# Mutations in a nanobody directed at a Saccharibacillus FeS cluster biogenesis protein

The target was an FeS cluster biogenesis domain-containing protein from Saccharibacillus.

Target sequence: MRIQMDDYTESKIKEKIGDRPGSLRLVYDTINCGCNGVVTLQIADKPWETDVPVESDTFEVWTDRQQEQQFDPVMKLEADRDYPSFKLSSDGAVFSRNLRVTDLRE

Starting nanobody, numbered sequentially along the chain: ELQLVESGGGLVQAGGSLTVSCAASGFDIFFFAMGWSRQAPGKERELVAYIWANGNALYEDTVKGRFTISRDNAKNTLYLQMNSLKPEDTAMYYCARGMTPGEPGTYWGQGTQVTVSG

Backbone model:
């Protein structure tokens, strides 16, 4: 599994990470909705024990081992040029038009 | 283009110390977990040490307490300080841009030879 970002999107993710180190987790948050959680991008201190790597050119990225199959082999993350939001998609599907980025560090 | 260049290997007496370095280019190590692996003659490559982006480290059991992994983000460089070296530490040492510790598909360099005699 791989996630692609353009330079602009990378810059927006770097702004959210800031000067504290962090790992990215692309996961469905199932805490509040059972098995059909909302896809989110988390900034974490480290991956969880059940995480598996997602290939990325710029960042350390992880997803949950059981959730990996819910994504496509190649994913694309795009920051909106006009609004402070992210789109997550693949060639065949849109997974989120307004991806939440949540900082879980500390 | 992504490059990892290891250096600092050499011949050292048992009980001695050596530091190997890994200069990274084409990416910023700040955003990645990084690691050291080694391969002795006739053996499979094995993870030696791994450092998460947050600075927490994982060590192979036989090197715990003797080896220290560290990074210098300003120099984009990864280090492995090896103390109390033993002949069984003799191997080619590889820097890796880490995925999961020990997982295939990591990127690594050409290696630097460490030889421990005595």
């Amino acid at each position: 599994m791989r996630i692609q970002m353009d330079d602009y999107t990378e810059s927006k993710i770097k702004e959210k990470i800031g000067d504290r180190p962090g790992s990215l987790r692309l996961v469905y948050d199932t805490i509040n909705c059972g098995c059909n959680g909302v896809v989110t991008l988390q900034i974490a201190d480290k991956p969880w024990e059940t995480d598996v790597p997602v290939e990325s050119d710029t960042f350390e990225v992880w997803t949950d081992r059981q959730q990996e199959q819910q994504f496509d082999p190649v994913m694309k993350l795009e920051a909106d040029r006009d609004y402070p939001s992210f789109k997550l998609s693949s060639d065949g599907a849109v997974f989120s038009r307004n991806l939440r980025v949540t900082d879980l560090r500390e | 283009e992504l490059q990892l260049v290891e250096s600092g290997g050499g011949l050292v007496q048992a009980g001695g110390s050596l530091t190997v370095s890994c200069a990274a280019s084409g990416f910023d190590i700040f955003f990645f977990a990084m690691g050291w692996s080694r391969q002795a003659p006739g053996k499979e490559r094995e993870l030696v040490a791994y450092i998460w982006a947050n600075g927490n480290a994982l060590y192979e059991d036989t090197v715990k307490g003797r080896f220290t992994i560290s990074r210098d983000n300003a120099k984009n460089t990864l280090y492995l300080q090896m103390n109390s070296l033993k002949p069984e530490d003799t191997a080619m040492y590889y820097c890796a841009r880490g995925m999961t510790p020990g997982e295939p598909g990591t990127y690594w360099g050409q290696g630097t030879q460490v030889t421990v005699s005595g």

All structures were computed rather than measured, so every effect on binding drawn from them is a prediction.

## A33->K and R97->T

The starting nanobody served as the template until a variant bettered it. Its A33, in CDR1, made a backbone hydrogen bond to target E60, while R97, in CDR3, grazed target S56 and D57. With A33->K and R97->T, the complex was predicted to form less readily. No reliable pose emerged, and although lysine might seem a natural partner for glutamate, its effect could not be separated from that of threonine.

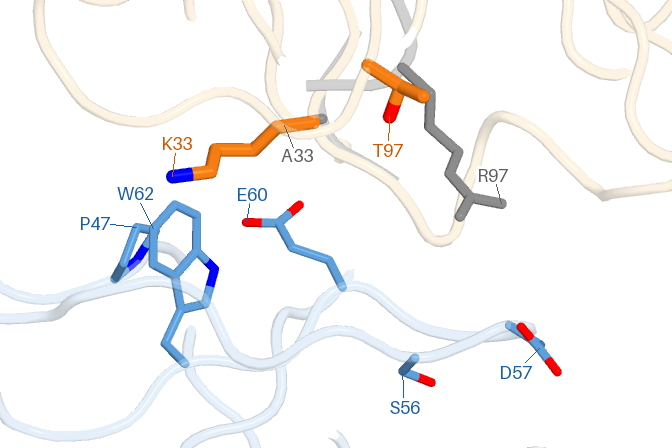
A33->K and R97->T overlaid on the template pose, with old side chains gray, new ones orange and target P47, S56, D57, E60 and W62 blue. Dashes in these pictures mark polar contacts in a single prediction; the text goes by what most predictions agree on, which may be fewer bonds.

## F27->R and W52->P

Binder F27, in CDR1, brushed target D57, and W52, in CDR2, rested against target P47. The variant carrying F27->R and W52->P showed poorer predicted binding and could not be placed with confidence. Aromatic rings stack well on proline, so removing the tryptophan was a plausible cause, though it was not tested alone.

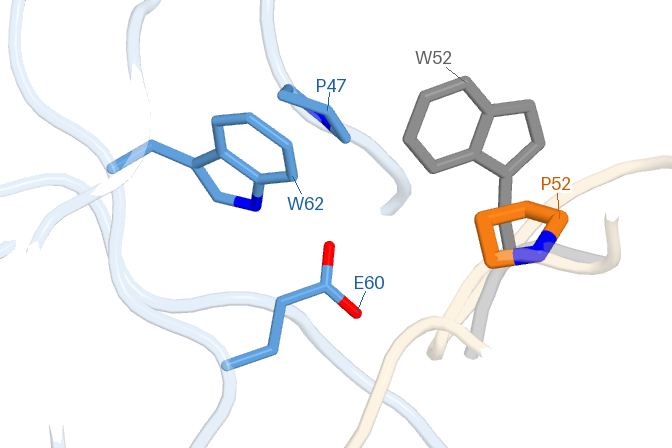
W52->P overlaid on the template pose, beside target P47, E60 and W62.

## N54->K

In CDR2, N54 lay against target D45 and hydrogen-bonded to its backbone. Once N54->K was in the sequence, computed affinity was lower. The binding geometry became uncertain, perhaps because a long, flexible lysine could not reproduce the bond made by the short amide.

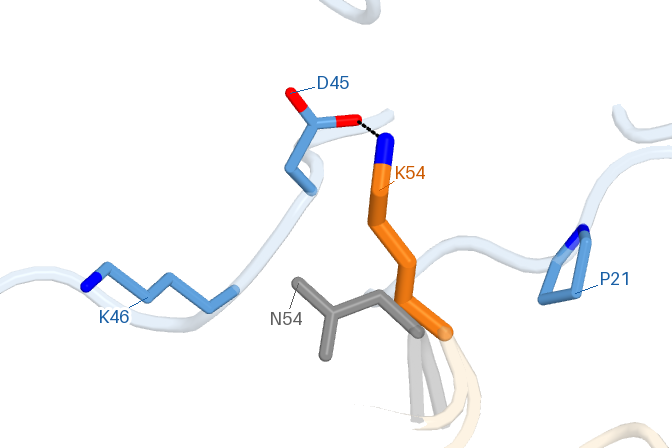
N54->K with target P21, D45 and K46.

## N54->H

The same asparagine, with its bond to the backbone of target D45, was next replaced by histidine. For the N54->H variant, predicted affinity fell relative to the template, and no dependable pose was found. Both histidine and lysine can donate hydrogen bonds, so asparagine's size and reach probably mattered more than polarity alone.

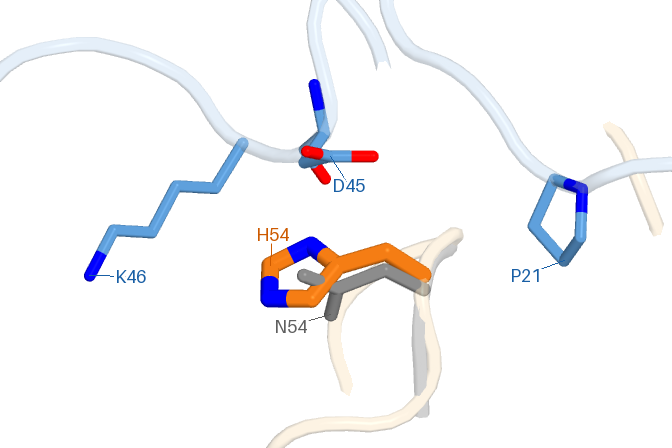
N54->H with target P21, D45 and K46.

## F30->P

The ring of F30, in CDR1, covered the target loop formed by D19, R20 and P21. F30->P appeared detrimental to modelled binding and left the complex poorly defined. Proline removes a broad packing surface and constrains the backbone, and either change could have loosened this contact.

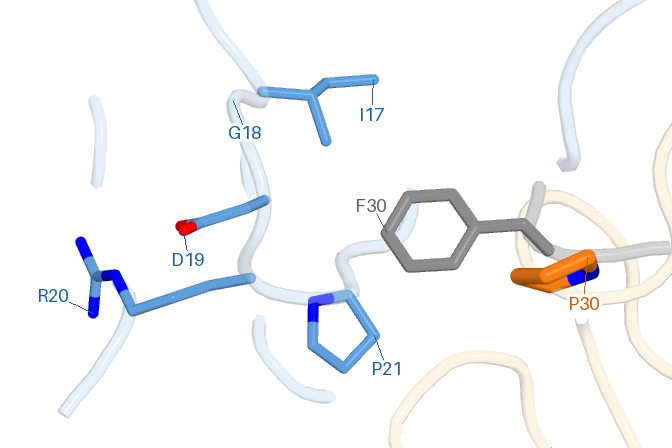
F30->P overlaid on the template pose, beside target I17 through P21.

## F31->N and M99->A

F31, in CDR1, nestled against target K14, I17 and F59 and shared a main-chain hydrogen bond with target E60. M99, in CDR3, had no consistent partner. Combining F31->N with M99->A gave lower predicted affinity than the template and no credible pose. The likelier cause was at position 31, where a small amide would poorly replace a ring among largely nonpolar contacts.

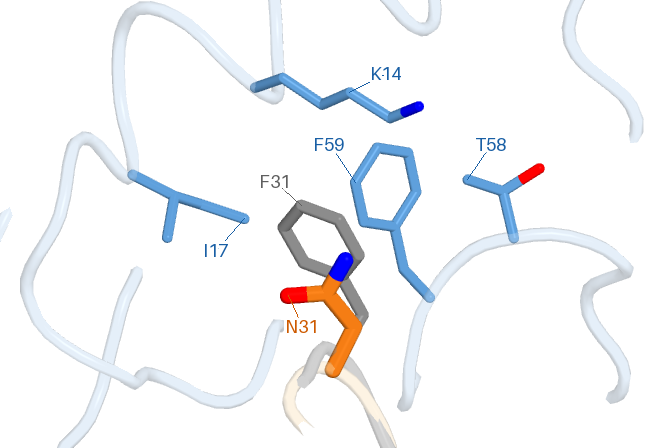
F31->N overlaid on the template pose, beside target K14, I17, T58 and F59.

## A33->I

Binder A33 bonded to target E60 through its backbone and carried only a methyl side chain. When the binder underwent A33->I, its complex was expected to form less readily. No trustworthy arrangement was obtained, but a bulky, branched side chain may have prevented the close approach that the bond required.

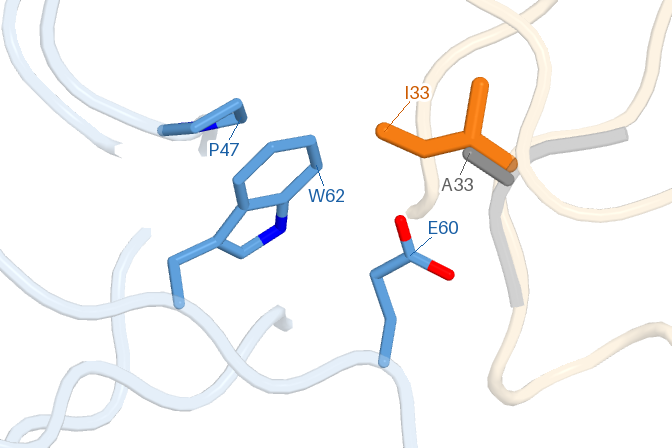
A33->I with target P47, E60 and W62.

## A53->V

A53, in CDR2, made only glancing contact with target P21, G22, S23 and E60. The A53->V variant showed essentially unchanged predicted binding and was not retained. Valine packed against target P21, G22 and E60, suggesting room for a slightly larger side chain, although filling it brought no evident benefit.

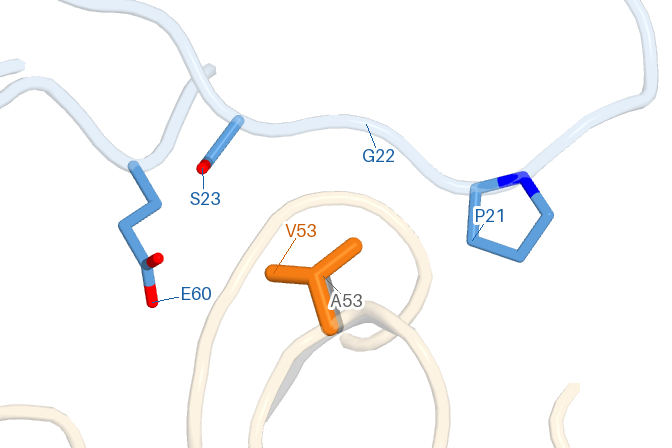
A53->V with target P21, G22, S23 and E60.

## F31->W and A53->N

Binder F31 sat against target K14, I17 and F59, while binder A53 skimmed target P21 to S23 and E60. With F31->W and A53->N in the sequence, modelled affinity was lower and the pose was unresolved. The indole may have been too large, or the amide may have lacked a polar partner.

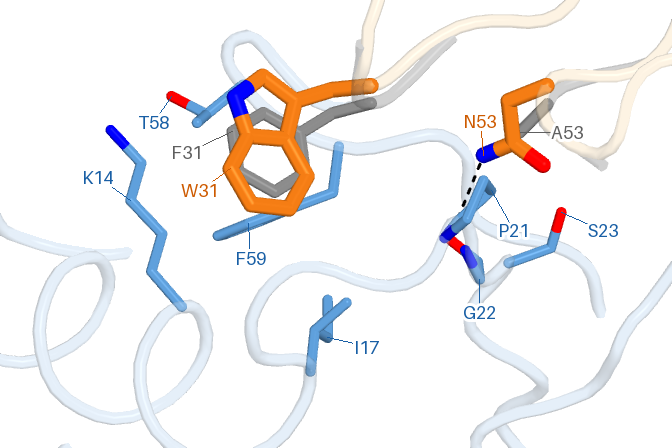
F31->W and A53->N with target K14, I17, P21 to S23, T58 and F59.

## R97->T and T100->I

Within CDR3, R97 lightly touched target S56 and D57, and T100 made no lasting contact. For the variant with R97->T and T100->I, predicted affinity fell, and no convincing complex emerged. Such sparse contacts did not explain the result, though losing a positive charge near target D57 may have contributed.

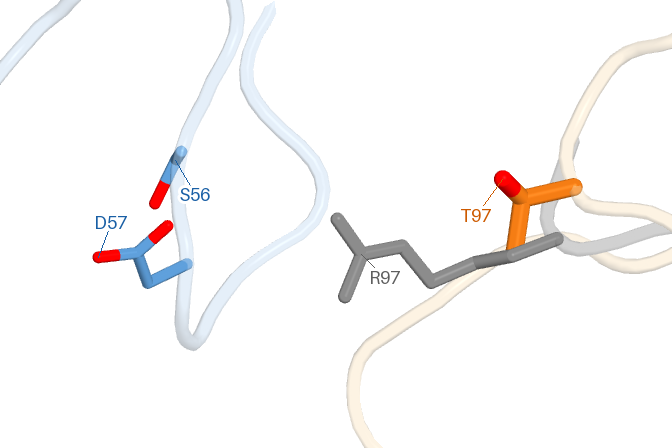
R97->T overlaid on the template pose, beside target S56 and D57.

## A53->H and T100->I

Binder A53 lay just within reach of target P21 to S23 and E60, whereas binder T100 had no regular partner. Together, A53->H and T100->I appeared detrimental to computed binding, and the binder's placement became unreliable. Histidine may have crowded the target loop, but T100->I, present in the previous variant too, could equally have been responsible.

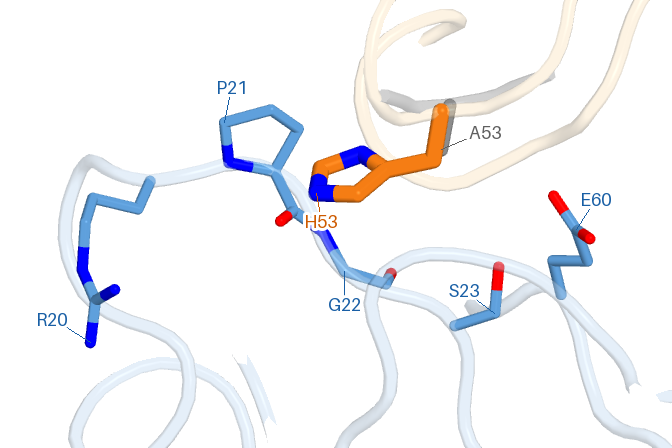
A53->H overlaid on the template pose, beside target R20 to S23 and E60.

## F31->Y

F31->Y added a hydroxyl to the binder ring that met target K14, I17 and F59. This variant had higher predicted affinity and became the template. Tyrosine kept the same packing partners and the main-chain bond to target E60, so the contacts did not account for the gain. A ring with a polar tip may simply have suited a nonpolar patch bordered by lysine.

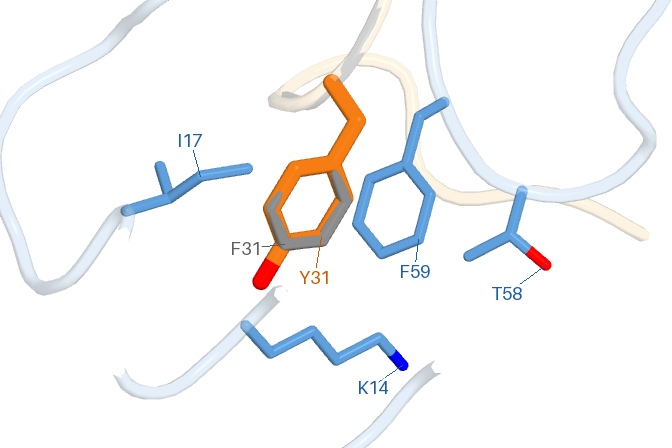
F31->Y with target K14, I17, T58 and F59.

## Y31->D and A53->P

In the new template, Y31 engaged target K14, I17, F59 and E60, and binder A53 grazed target P21, G22 and E60. After Y31->D and A53->P, the complex was predicted to form far less readily, with no settled pose. Any attraction between aspartate and target K14 probably could not repay the lost aromatic packing, and proline may also have distorted CDR2.

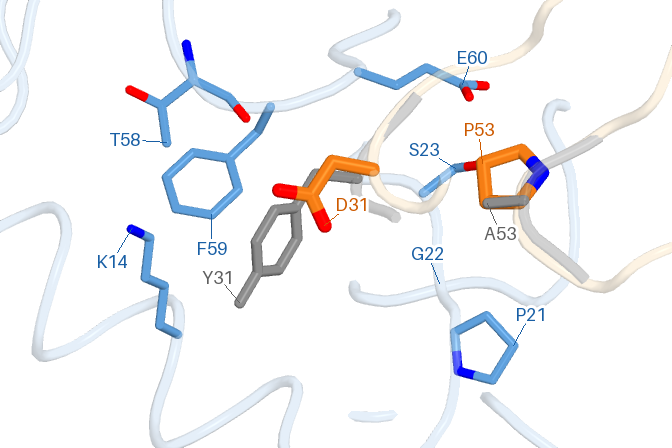
Y31->D and A53->P overlaid on the template pose, beside target K14, P21 to S23 and T58 to E60.

## F27->Y and F32->K

In CDR1, F27 brushed target D57, and F32 lay along target T58, F59 and E60. The variant with F27->Y and F32->K showed much poorer modelled binding and could not be positioned reliably. Suspicion fell mainly on F32->K, which exchanged a well-packed ring for a flexible, charged chain, although neither mutation was isolated.

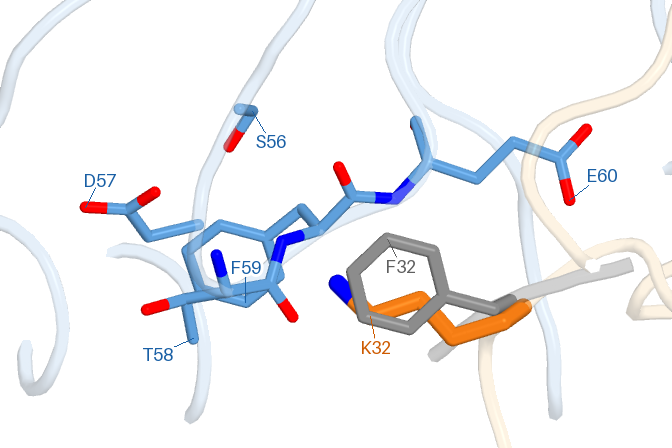
F32->K overlaid on the template pose, beside target S56 through E60.

## A53->V revisited

Binder A53, still only skirting target P21, G22 and E60, was again changed to valine, now alongside Y31. Once A53->V was in place, computed affinity was about the same, and the template was kept. Valine made fuller contact with those residues but again seemed merely to be accommodated.

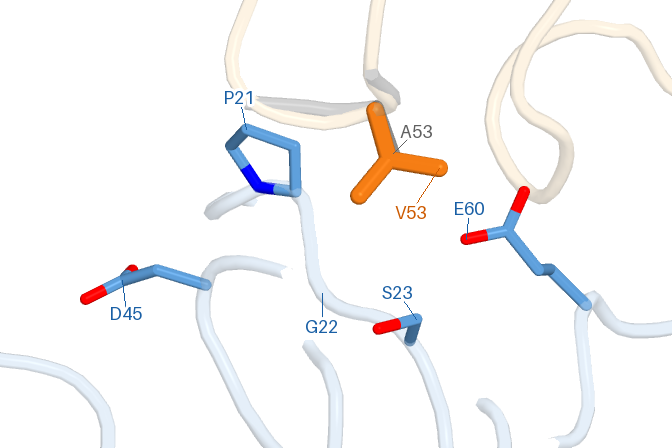
A53->V with target P21, G22, S23, D45 and E60.

## F27->R and N56->D

Binder F27 had only marginal contact with target D57, and N56, in CDR2, had no stable partner. For the variant with F27->R and N56->D, predicted affinity rose, and both mutations were carried forward.

Binder R27 lay against target D57 and hydrogen-bonded to its backbone and to target T58, while binder D56 formed a salt bridge with target K46. Elsewhere, binder F32 shifted its packing from target E60 to D57, and E60 gained packing from binder A33 and a bond from the backbone of binder A53. Each mutation placed a charge beside its opposite, so either or both could have helped. The result also pointed to W52->P as the likelier fault in the earlier variant containing R27.

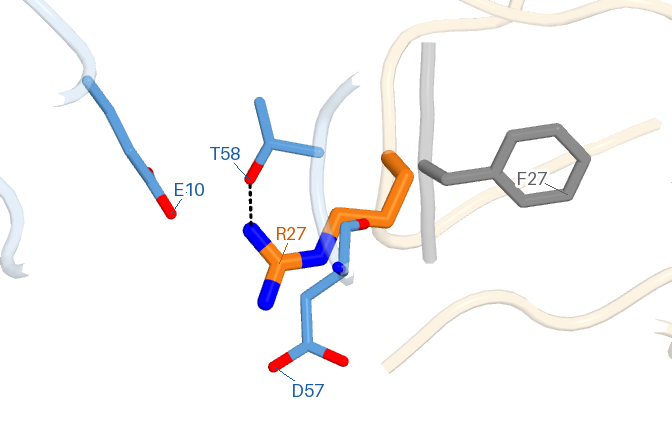
F27->R with target E10, D57 and T58.

## Y31->F and R97->F

Binder Y31 still packed against target K14, I17 and F59, and in this template R97 hydrogen-bonded to the backbone of target S56 and F59. Pairing Y31->F with R97->F gave lower predicted affinity, and neither was kept.

Binder F31 preserved the tyrosine's contacts, but F97 found no steady partner. Binder R27 also lost its bond to target T58, and at target E60, packing by binder A33 gave way to F32, which left target D57. Both mutations may have contributed, since tyrosine had already outperformed phenylalanine at position 31 and a phenyl ring cannot donate arginine's hydrogen bonds.

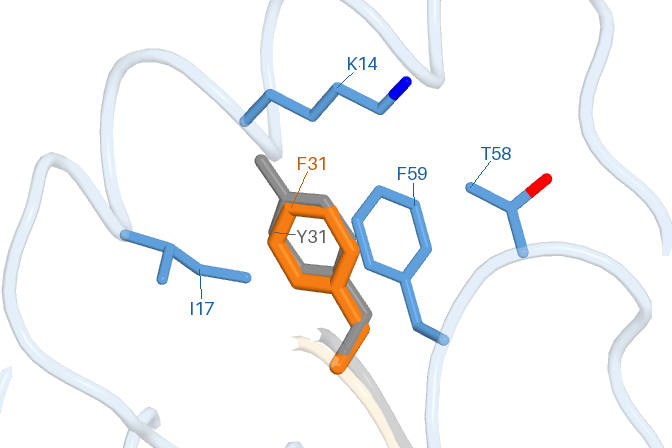
Y31->F with target K14, I17, T58 and F59.

## Y31->P and A33->S

Binder Y31 and A33 both bonded to target E60 through their backbones, with A33 also packing against it and Y31 against target K14, I17 and F59. With Y31->P and A33->S, the complex was expected to form far less readily, and no clear pose remained. Proline was the more probable cause, as it lacks both an aromatic ring and a backbone amide hydrogen.

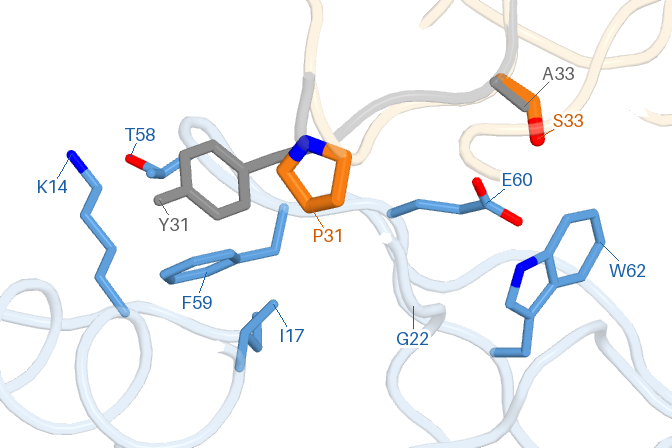
Y31->P and A33->S overlaid on the template pose, beside target K14, I17, G22, T58 to E60 and W62.

## A33->S and A53->V

The backbones of binder A33 and A53 each bonded to target E60, which A33 also packed against. The variant with A33->S and A53->V showed better predicted binding and became the template.

Serine kept the backbone bond and added a side-chain hydrogen bond to target E60, while valine settled against target G22 and S23. Binder F32 moved from target D57 back to E60, binder N54 traded its bond to target D45 for packing against K46, and binder R97 lost its bond to target F59. Because valine alone had been neutral in earlier templates, the serine hydroxyl was an attractive explanation, but the two mutations may have acted together.

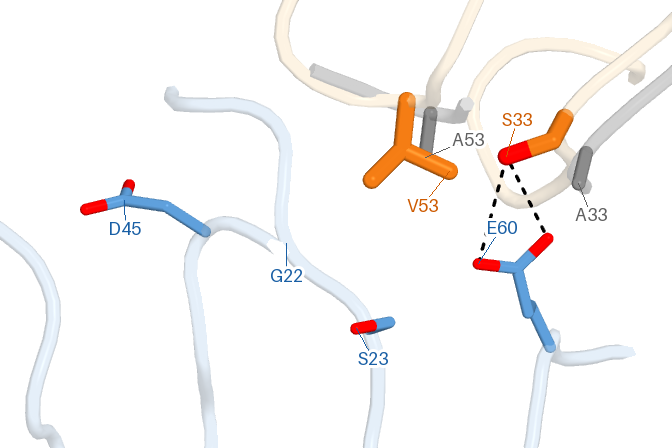
A33->S and A53->V with target G22, S23, D45 and E60.

## The design combining F27->R, F31->Y, A33->S, A53->V and N56->D

This last template was the best of the series. Its predicted binding was far better than that of the starting nanobody, and its interface was modelled with moderate confidence.

Final sequence: ELQLVESGGGLVQAGGSLTVSCAASGRDIFYFSMGWSRQAPGKERELVAYIWVNGDALYEDTVKGRFTISRDNAKNTLYLQMNSLKPEDTAMYYCARGMTPGEPGTYWGQGTQVTVSG

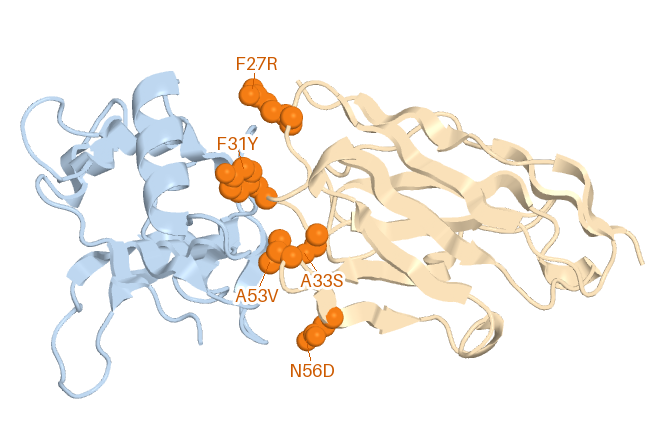
The whole final complex, with the target pale blue, the binder pale orange and side chains that differ from the start as orange spheres.

## What the predictions favored

CDR1 carried most of the modelled interface. The predictions favored a run of aromatic residues there: F30 against target D19 to P21, Y31 against target K14, I17 and F59, and F32 along target T58 to E60. Binder positions 31 and 33 held target E60 through their backbones, and position 33 suited a small residue, with serine able to add a bond of its own.

In CDR2, the preferred design had tryptophan at 52 against target P47, a compact valine at 53 and asparagine at 54 beside target D45. Complementary charges flanked this core, with binder R27 at target D57 and binder D56 at target K46. From CDR3, R97 bonded to the backbone of target S56, while M99 and E103 lay against target W62 and P53 respectively, contacts never tested individually.

Single mutations argued against proline at binder position 30, isoleucine at 33, and lysine or histidine at 54. Less directly, paired mutations argued against proline elsewhere in the contact loops, removal of the rings at 31, 32 or 52, and replacement of R97. Overall, the predictions favored a binder that kept its aromatic packing and backbone bonds, stayed small at 33 and 53, and met the target's flanking charges with opposite ones.